# Designing a minibinder against a formylglycine-generating enzyme family protein

The target is a formylglycine-generating enzyme family protein from Lentisphaerota, possibly a single domain of it. The site spans a short helix, a strand and neighbouring loops, and the binder is a 72-residue minibinder with two helices. All structures and binding effects here are computed predictions, not measurements.

Target: MTLESSEFSQQIIKRDLLNLEYCYIPQGRFMRGPNRQPEIIQAPFYIGRFPVTKDLFLRFIADTNYDYSPLHRKIMDKLAPEPECPATPVSWWDAKYFIRWLRQVTGEYYSLPMEIEWEMAARGPNGIRYPWGEREPTDLHACLSLTKLRECTDVVGTHPLGNSPFGCADMAGNVWEWCLDQIDEENEIHVLRGGSAQDGPESCTTFSRTFSSPPTLRVNFAGFRVIYLPGQMFEQYCQAYAH

Starting binder: KKKLSKKERLKLAEELEKEAFEQFKQNKKFIEEDAADEDADDEEKEENKEAMKELKKEYSDAQEFIENFANK

The two are predicted to dock like this:
Amino acid sequence: MTLESSEFSQQIIKRDLLNLEYCYIPQGRFMRGPNRQPEIIQAPFYIGRFPVTKDLFLRFIADTNYDYSPLHRKIMDKLAPEPECPATPVSWWDAKYFIRWLRQVTGEYYSLPMEIEWEMAARGPNGIRYPWGEREPTDLHACLSLTKLRECTDVVGTHPLGNSPFGCADMAGNVWEWCLDQIDEENEIHVLRGGSAQDGPESCTTFSRTFSSPPTLRVNFAGFRVIYLPGQMFEQYCQAYAH
Amino acid sequence: KKKLSKKERLKLAEELEKEAFEQFKQNKKFIEEDAADEDADDEEKEENKEAMKELKKEYSDAQEFIENFANK
């Protein structure tokens, strides 16, 4: 067992109708970006403990007859060989339509994380370099290309020594994760975080912003996780960000 | 909220094209590996041909998007 990050109590729940697991992220100050700029998370939220898995994404496709092409289905089976691997390749729009389905099935609010929310979840309040702290990654921390190039993802949650301070798994490596943010006001190019199975440690820090992509492209080794705002938490969140 | 400069946009377009091409090569390899299976029946061979056709279209569509982005 490792205690490399300053650790607060982790609150992991199964609260929606699908029994998906979520980590509680408190509001408050944290140190953002490579320069550790002070920032504020203005309202608490839950974030998925794992990236959305292949089997859950395939359930979305089956329930809605969503148009996910035969080519991409073939690629998905190569990149995500097990049902519990992250769903990849997915586009930003695939993720948005999945989230619409999830809202409809559960009756509760979900979204892609904002980049700031993703970073807080991966980093905690103290500006650590990797979700587990300052040590360089090993194969026990993350699904990354360290000593050899990886050809596919791992089952989610199989690297628990790499969990973030709030208990989020696979925020370093496995798949790049889509965020809500565009790179600018005029160009619909969206940010991805965390690095993937095919990347090295420099892409997998809590603060790295080395990847963005058009929202229509189904990018190999790109997946996503969701934020979850049950009940009164959604209203609190809306009030905090109304202005 | 930031606006990319023209120079920044062109640099990003170059990076996007490089990434699109690397993905095209990776996916082509996946299809070619399946196509090399000597036990594949006629249906599987036709599926591999259709997959390659779709892959080429996907790459062409990505190139068009990137070109339009670069020239905006």
């Amino acid at each position: 067992m490792t205690l490399e990050s300053s650790e607060f109590s982790q609150q992991i729940i199964k609260r929606d109708l699908l029994n998906l697991e979520y980590c509680y992220i408190p509001q408050g100050r944290f140190m953002r970006g490579p320069n550790r700029q002070p920032e504020i998370i203005q309202a608490p939220f839950y974030i998925g403990r794992f990236p959305v898995t292949k089997d859950l994404f395939l359930r979305f496709i089956a329930d809605t007859n969503y148009d996910y092409s035969p080519l991409h289905r073939k690629i998905m089976d190569k990149l995500a060989p097990e049902p519990e691997c992250p769903a990849t390749p997915v586009s930003w729009w695939d993720a948005k339509y999945f989230i619409r389905w999830l809202r409809q099935v559960t009756g509760e609010y979900y979204s892609l994380p904002m980049e700031i929310e993703w970073e807080m979840a991966a980093r905690g309040p103290n500006g650590i370099r990797y979700p587990w702290g300052e040590r360089e990654p090993t194969d026990l921390h993350a699904c990354l290309s360290l000593t050899k190039l990886r050809e596919c993802t791992d089952v989610v949650g199989t690297h628990p020594l790499g969990n973030s301070p709030f208990g989020c798994a696979d925020m370093a490596g496995n798949v790049w994760e889509w965020c809500l943010d565009q790179i600018d006001e005029e160009n619909e190019i969206h940010v991805l975080r965390g690095g993937s199975a095919q990347d090295g440690p420099e892409s997998c820090t809590t603060f790295s912003r080395t990847f963005s992509s058009p929202p229509t492209l189904r990018v190999n080794f790109a997946g996503f996780r969701v934020i979850y705002l049950p009940g009164q938490m959604f209203e609190q969140y809306c009030q905090a960000y109304a202005h | 909220k930031k606006k990319l400069s023209k120079k920044e946009r062109l640099k990003l377009a170059e990076e996007l094209e490089k990434e699109a091409f690397e993905q095209f090569k990776q996916n082509k390899k996946f299809i070619e590996e399946d196509a090399a299976d000597e036990d594949a029946d006629d249906e599987e061979k036709e599926e591999n041909k259709e997959a390659m056709k779709e892959l080429k279209k996907e790459y062409s569509d990505a190139q068009e998007f990137i070109e339009n982005f670069a020239n905006k």

Each trial adds mutations to the running best, initially the starting binder. Residues belong to the binder unless labelled as the target's.

## The helical face and the binder's ends

Trial 1 is N27L+A62E+K72A. N27 touches target I75 and N220, A62 rests on target L217, and K72 hydrogen-bonds to target E186 and N187. This yields a binder predicted to grip far less firmly. No reliable pose emerges; lost hydrogen bonds or a charge beside leucine could be responsible.

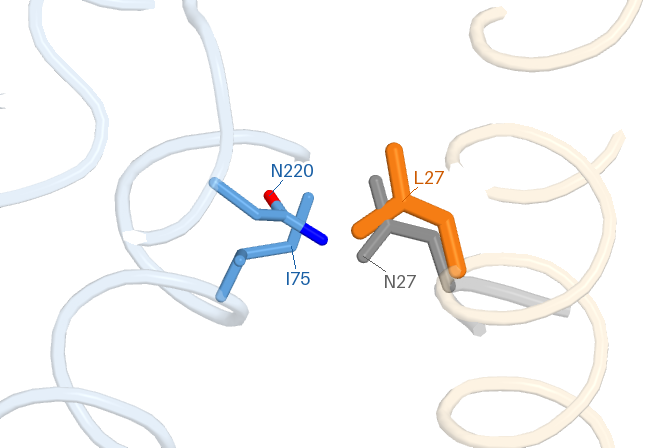
N27L near target I75 and N220, with the old side chain gray, the new one orange and target residues blue. Each close-up shows one of several predicted models, with close polar atoms joined by dashes; the text follows the consensus of the predictions, so the two can differ.

Trial 2 is K2I+L12K+F30P. K2 pairs backbones with target E185, L12 grazes target I183, I189 and S212, and F30 lies against target K78 and L79. The modelled complex appears far less stable, and its geometry is uncertain. Proline may disrupt the first helix, though it isn't tested alone.

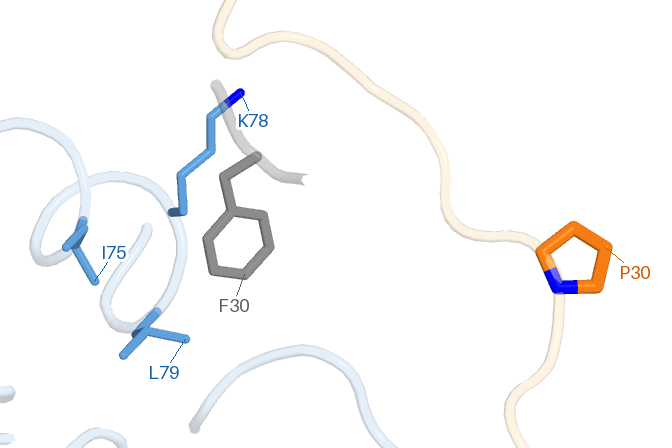
F30P overlaid on the earlier pose, near target I75, K78 and L79.

Trial 3 is E8Q+L16Y+Q26M. E8 has no lasting contact, L16 touches target P214, and Q26 hydrogen-bonds to target N220. Predicted binding remains comparable. Y16 reaches target I189 and hydrogen-bonds to target S212, while M26 meets target F221, perhaps an even exchange.

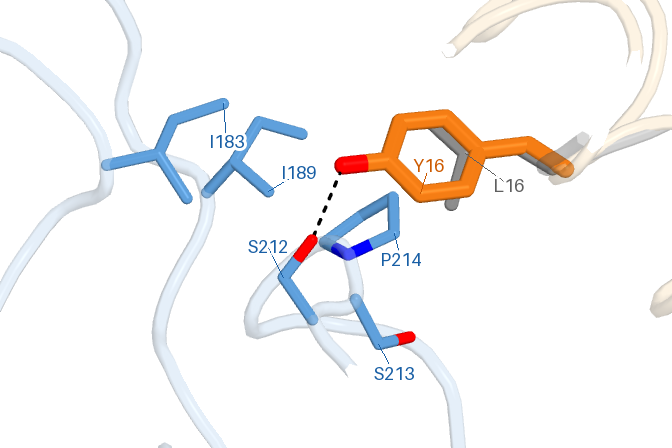
L16Y near target I189, S212 and P214.

Trial 4 is Q23E+E54R+E58V. Q23 hydrogen-bonds to the backbone of target R218 and N220, E54 to target S69 and L71, and E58 to target H72. The predicted grip is far weaker, with no dependable placement. Glutamate lacks glutamine's hydrogen-bond donor, which may matter, but the other mutations also disturb polar contacts.

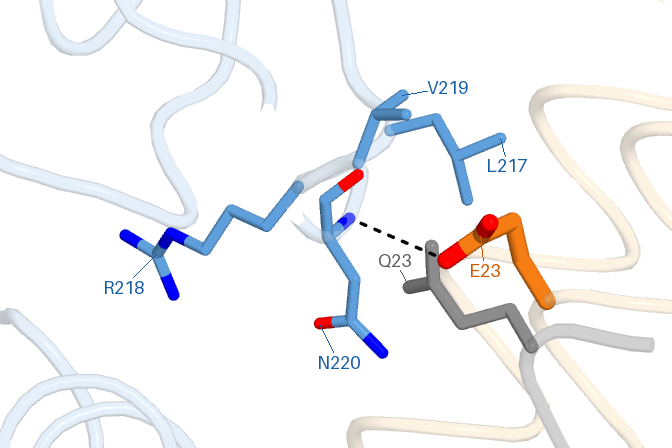
Q23E near target R218, V219 and N220.

## Around target P214 and L217

Trial 5 is L16Y+Q26M+A62Y, at positions touching target P214, N220 and L217 respectively. The modelled complex appears more stable and becomes the running best. Y16 and M26 sit much as in trial 3, Y62 covers target P214 and L217, and E33 gains a salt bridge to target K78. Apart from E8Q, only A62Y separates these trials, so fuller coverage of this nonpolar patch likely helps.

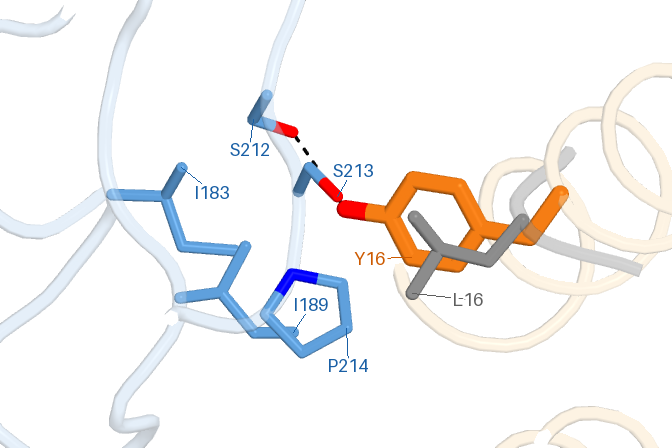
L16Y beside target I189, S212 and P214.

Trial 6 is E19N+N48L+Y62M. E19 leans on target F211, N48 hydrogen-bonds to target K74, and Y62 covers target P214 and L217. Computed binding stays comparable. N19 only brushes its partner, L48 settles against the lysine, and M62 keeps the patch covered, suggesting that a ring is optional there.

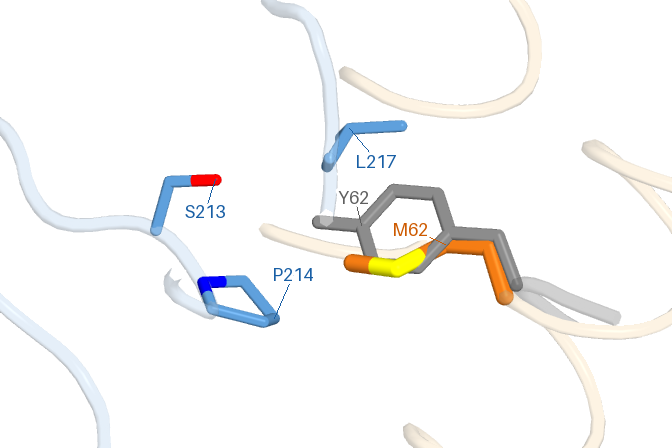
Y62M near target P214 and L217.

Trial 7 is L12R+A51L+E54N. L12 grazes target I183 and S212, A51 grazes target L71, and E54 contacts target S69 and L71. The binder is predicted to hold just as firmly. R12 hydrogen-bonds to target S212 and L51 nestles against target P70, L71 and K74, possibly offsetting the hydrogen bond N54 loses.

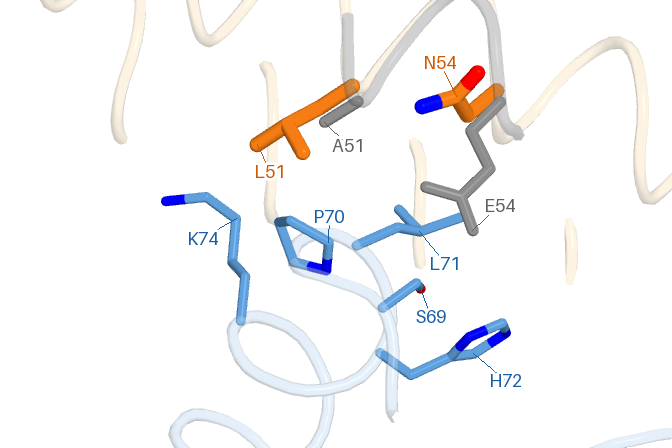
A51L and E54N near target S69, P70, L71 and K74.

Trial 8 is I31L+Y62L+F65M. I31 touches target L71, Y62 target P214 and L217, and F65 target I189 and P214. Modelled stability is about the same. L31 keeps its contact, L62 retains only target L217, and M65 only target P214. Smaller nonpolar residues apparently suffice.

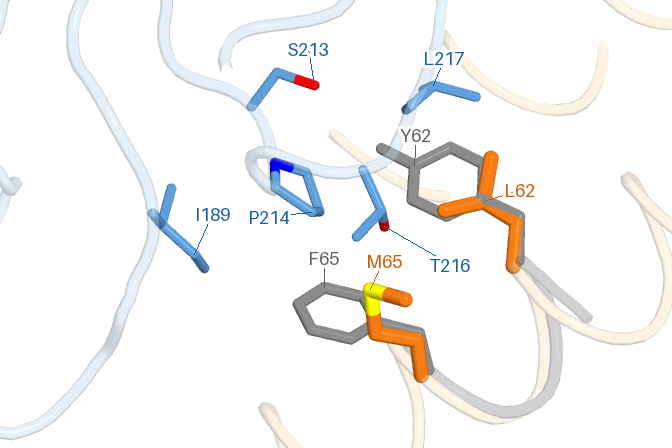
Y62L and F65M near target I189, P214 and L217.

Trial 9 is S5N+K29G+Y62E. Neither S5 nor K29 steadily touches the target, whereas Y62 covers target P214 and L217. Predicted binding deteriorates sharply, leaving no trustworthy pose. As in trial 1, a carboxylate probably suits this patch poorly, although glycine could also loosen the first helix.

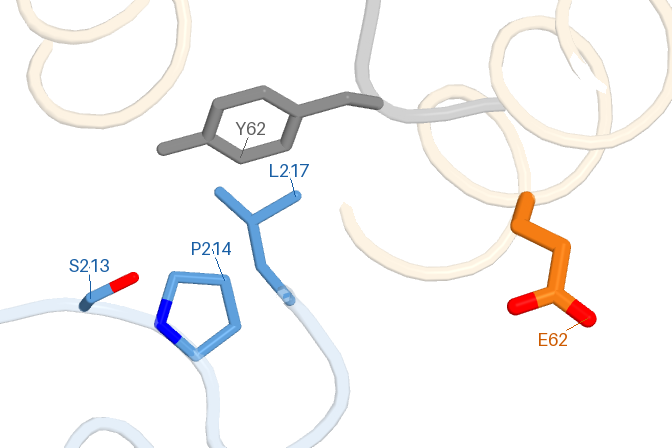
Y62E overlaid on the earlier pose, near target P214 and L217.

## Target N187, I189 and F211

Trial 10 is F65W+F69L+K72Q. F65 contacts target I189 and P214, F69 contacts target N187 and I189, and K72 hydrogen-bonds to target N187. This yields a binder predicted to grip more firmly, and it becomes the running best. All three positions keep their partners, and Y16 adds a hydrogen bond to the backbone of target S212. Tryptophan may fill the space better, but no mutation is isolated.

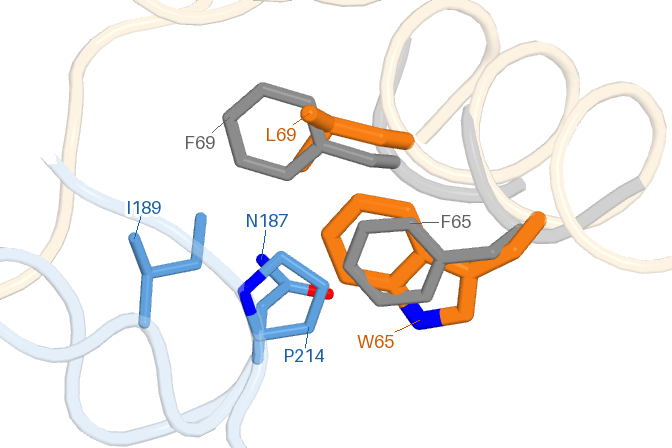
F65W and F69L near target N187, I189 and P214.

Trial 11 is E19R+Q23Y+E33L. E19 touches target F211, Q23 bonds to the backbone of target R218 and N220, and E33 pairs with target K78. The computed complex appears far less stable and cannot be placed reliably. Tyrosine may crowd the loop, and leucine cannot form the salt bridge.

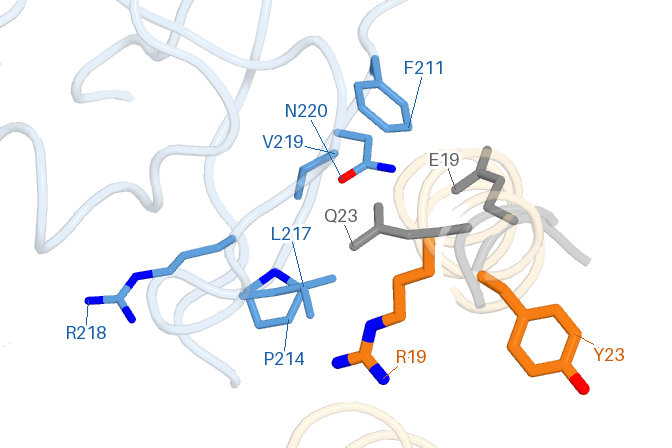
Q23Y and E19R overlaid on the earlier pose, near target F211, R218 and N220.

Trial 12 is E19R+E54Q+L69F. E19 touches target F211, E54 target S69 and L71, and L69 target N187 and I189. Predicted binding remains comparable. These contacts persist, and R19 adds a salt bridge to target D199. That shifts suspicion in trial 11 toward Q23Y or E33L, and suggests F69L is not essential to trial 10's gain.

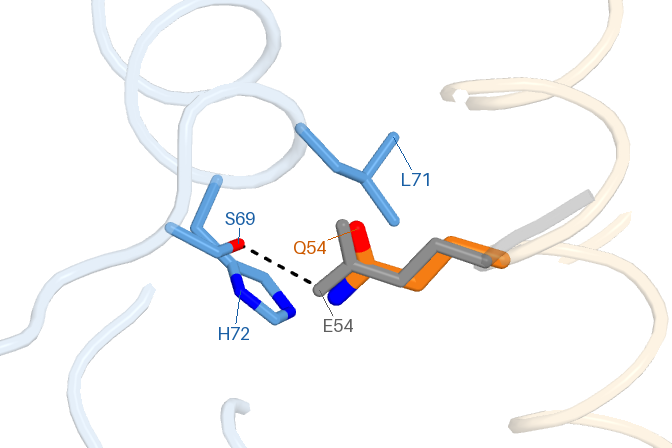
E54Q near target S69, L71 and H72.

## The binder's N-terminus and first helix

Trial 13 is K2P+K3R+E15K. K2 contacts target I183 and E185, K3 forms a salt bridge with target E186, and E15 has no regular partner. The expected grip is just as firm. P2 preserves the backbone pairing, R3 loses the salt bridge, and K15 bonds to the backbone of target T210, perhaps compensating.

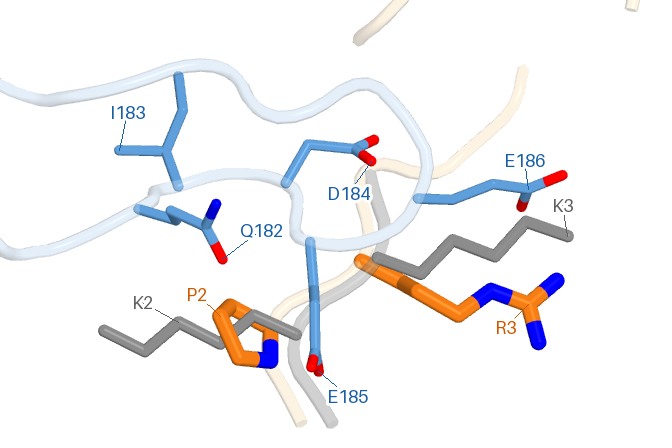
K2P and K3R near target I183, E185 and E186.

Trial 14 is Q23H+N27P+Q72L. Q23 bonds to the backbone of target R218 and N220, N27 to target N220, and Q72 to target N187. The modelled complex appears far less stable. H23 still bonds to target N220 but no longer to target R218, while P27 and L72 lose their hydrogen bonds. Those losses, or proline straining the helix, could explain the drop.

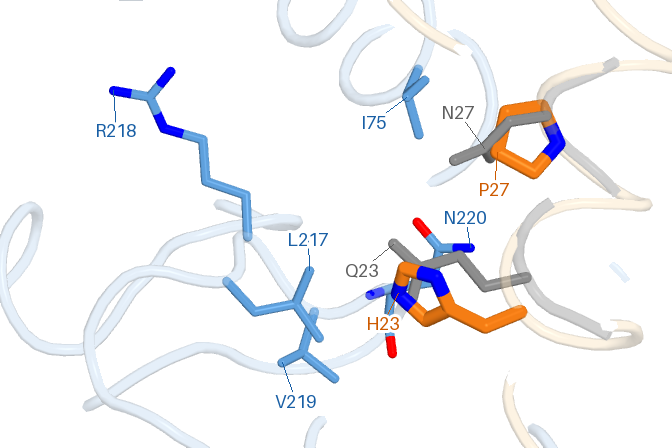
Q23H and N27P near target I75, R218 and N220.

Trial 15 is K2P+K3R+K7P. K2 touches target I183 and E185, K3 pairs with target E186, and K7 makes no lasting contact. Computed binding is essentially unchanged. P2 and R3 keep those interactions, and P7 stays clear of the target. Proline is probably tolerated because these positions precede or begin the helix.

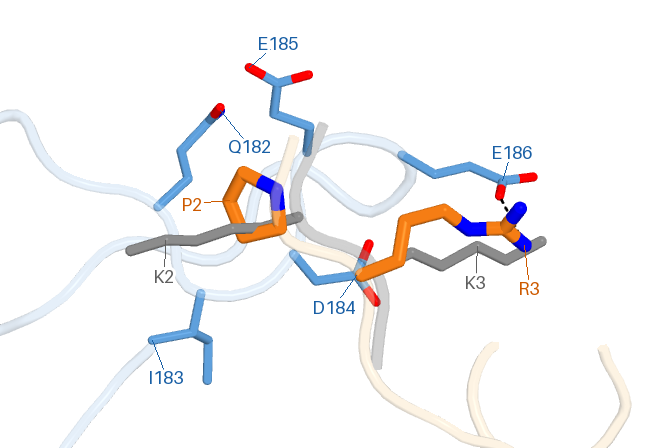
K2P and K3R beside target I183, E185 and E186.

Trial 16 is R9E+Y16T+N48E. R9 skims target D184 and N187, Y16 lies against and hydrogen-bonds to target S212, and N48 bonds to target K74. The binder is predicted to grip far less firmly. T16 and E48 lose steady contact, and E9 bonds to target N187 but sits near the like charge of target D184. Lost reach and repulsion may both contribute.

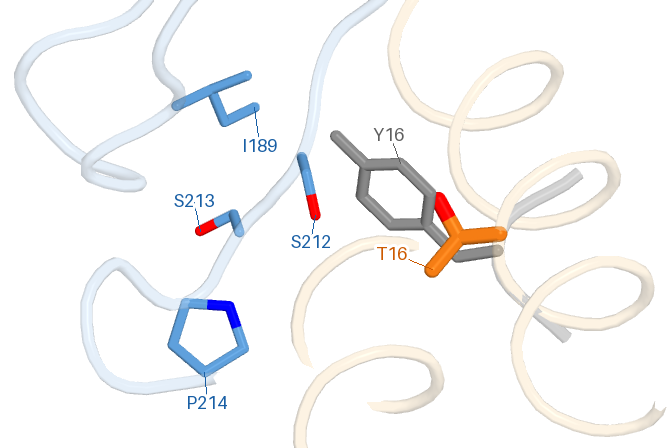
Y16T near target I189, S212 and P214.

Trial 17 is K3R+E19Q+E54Q. K3 pairs with target E186, E19 touches target F211, and E54 contacts target S69 and L71. The modelled complex appears as stable as the running best. All these contacts survive, suggesting that neither 19 nor 54 needs a negative charge.

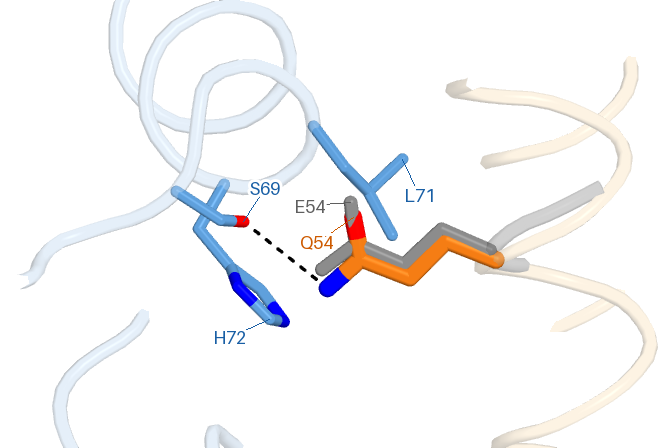
E54Q beside target S69, L71 and H72.

## What the target wants

The overall best comes from trial 10. It carries L16Y+Q26M+A62Y+F65W+F69L+K72Q and has a confidently modelled interface, with predicted binding far better than at the start.

Final binder: KKKLSKKERLKLAEEYEKEAFEQFKMNKKFIEEDAADEDADDEEKEENKEAMKELKKEYSDYQEWIENLANQ

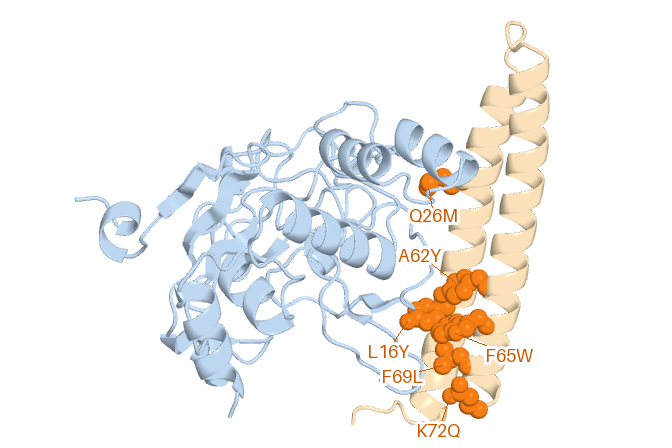
The final complex, with the target pale blue, the binder pale orange and side chains that differ from the start as orange spheres.

The predictions favor nonpolar bulk at 62, 65 and 69, covering target I189, P214 and L217. Tyrosine, methionine and leucine all serve at 62. They also favor a long side chain at 16, such as tyrosine reaching target S212, and retaining F30 against target I75, K78 and L79.

Among polar contacts, they favor Q23 and N27 at the loop around target N220, a hydrogen-bonding residue at 72 for target N187, and acids at 33 and 34 facing the target's helical lysines. Positions 2, 3, 19 and 54 accept some variety.

Because mutations come in groups, the warnings are inferences. The predictions argue against glutamate at 62, replacing Q23 or N27, proline in the middle of the first helix, and shortening 16 while placing an acid near target D184.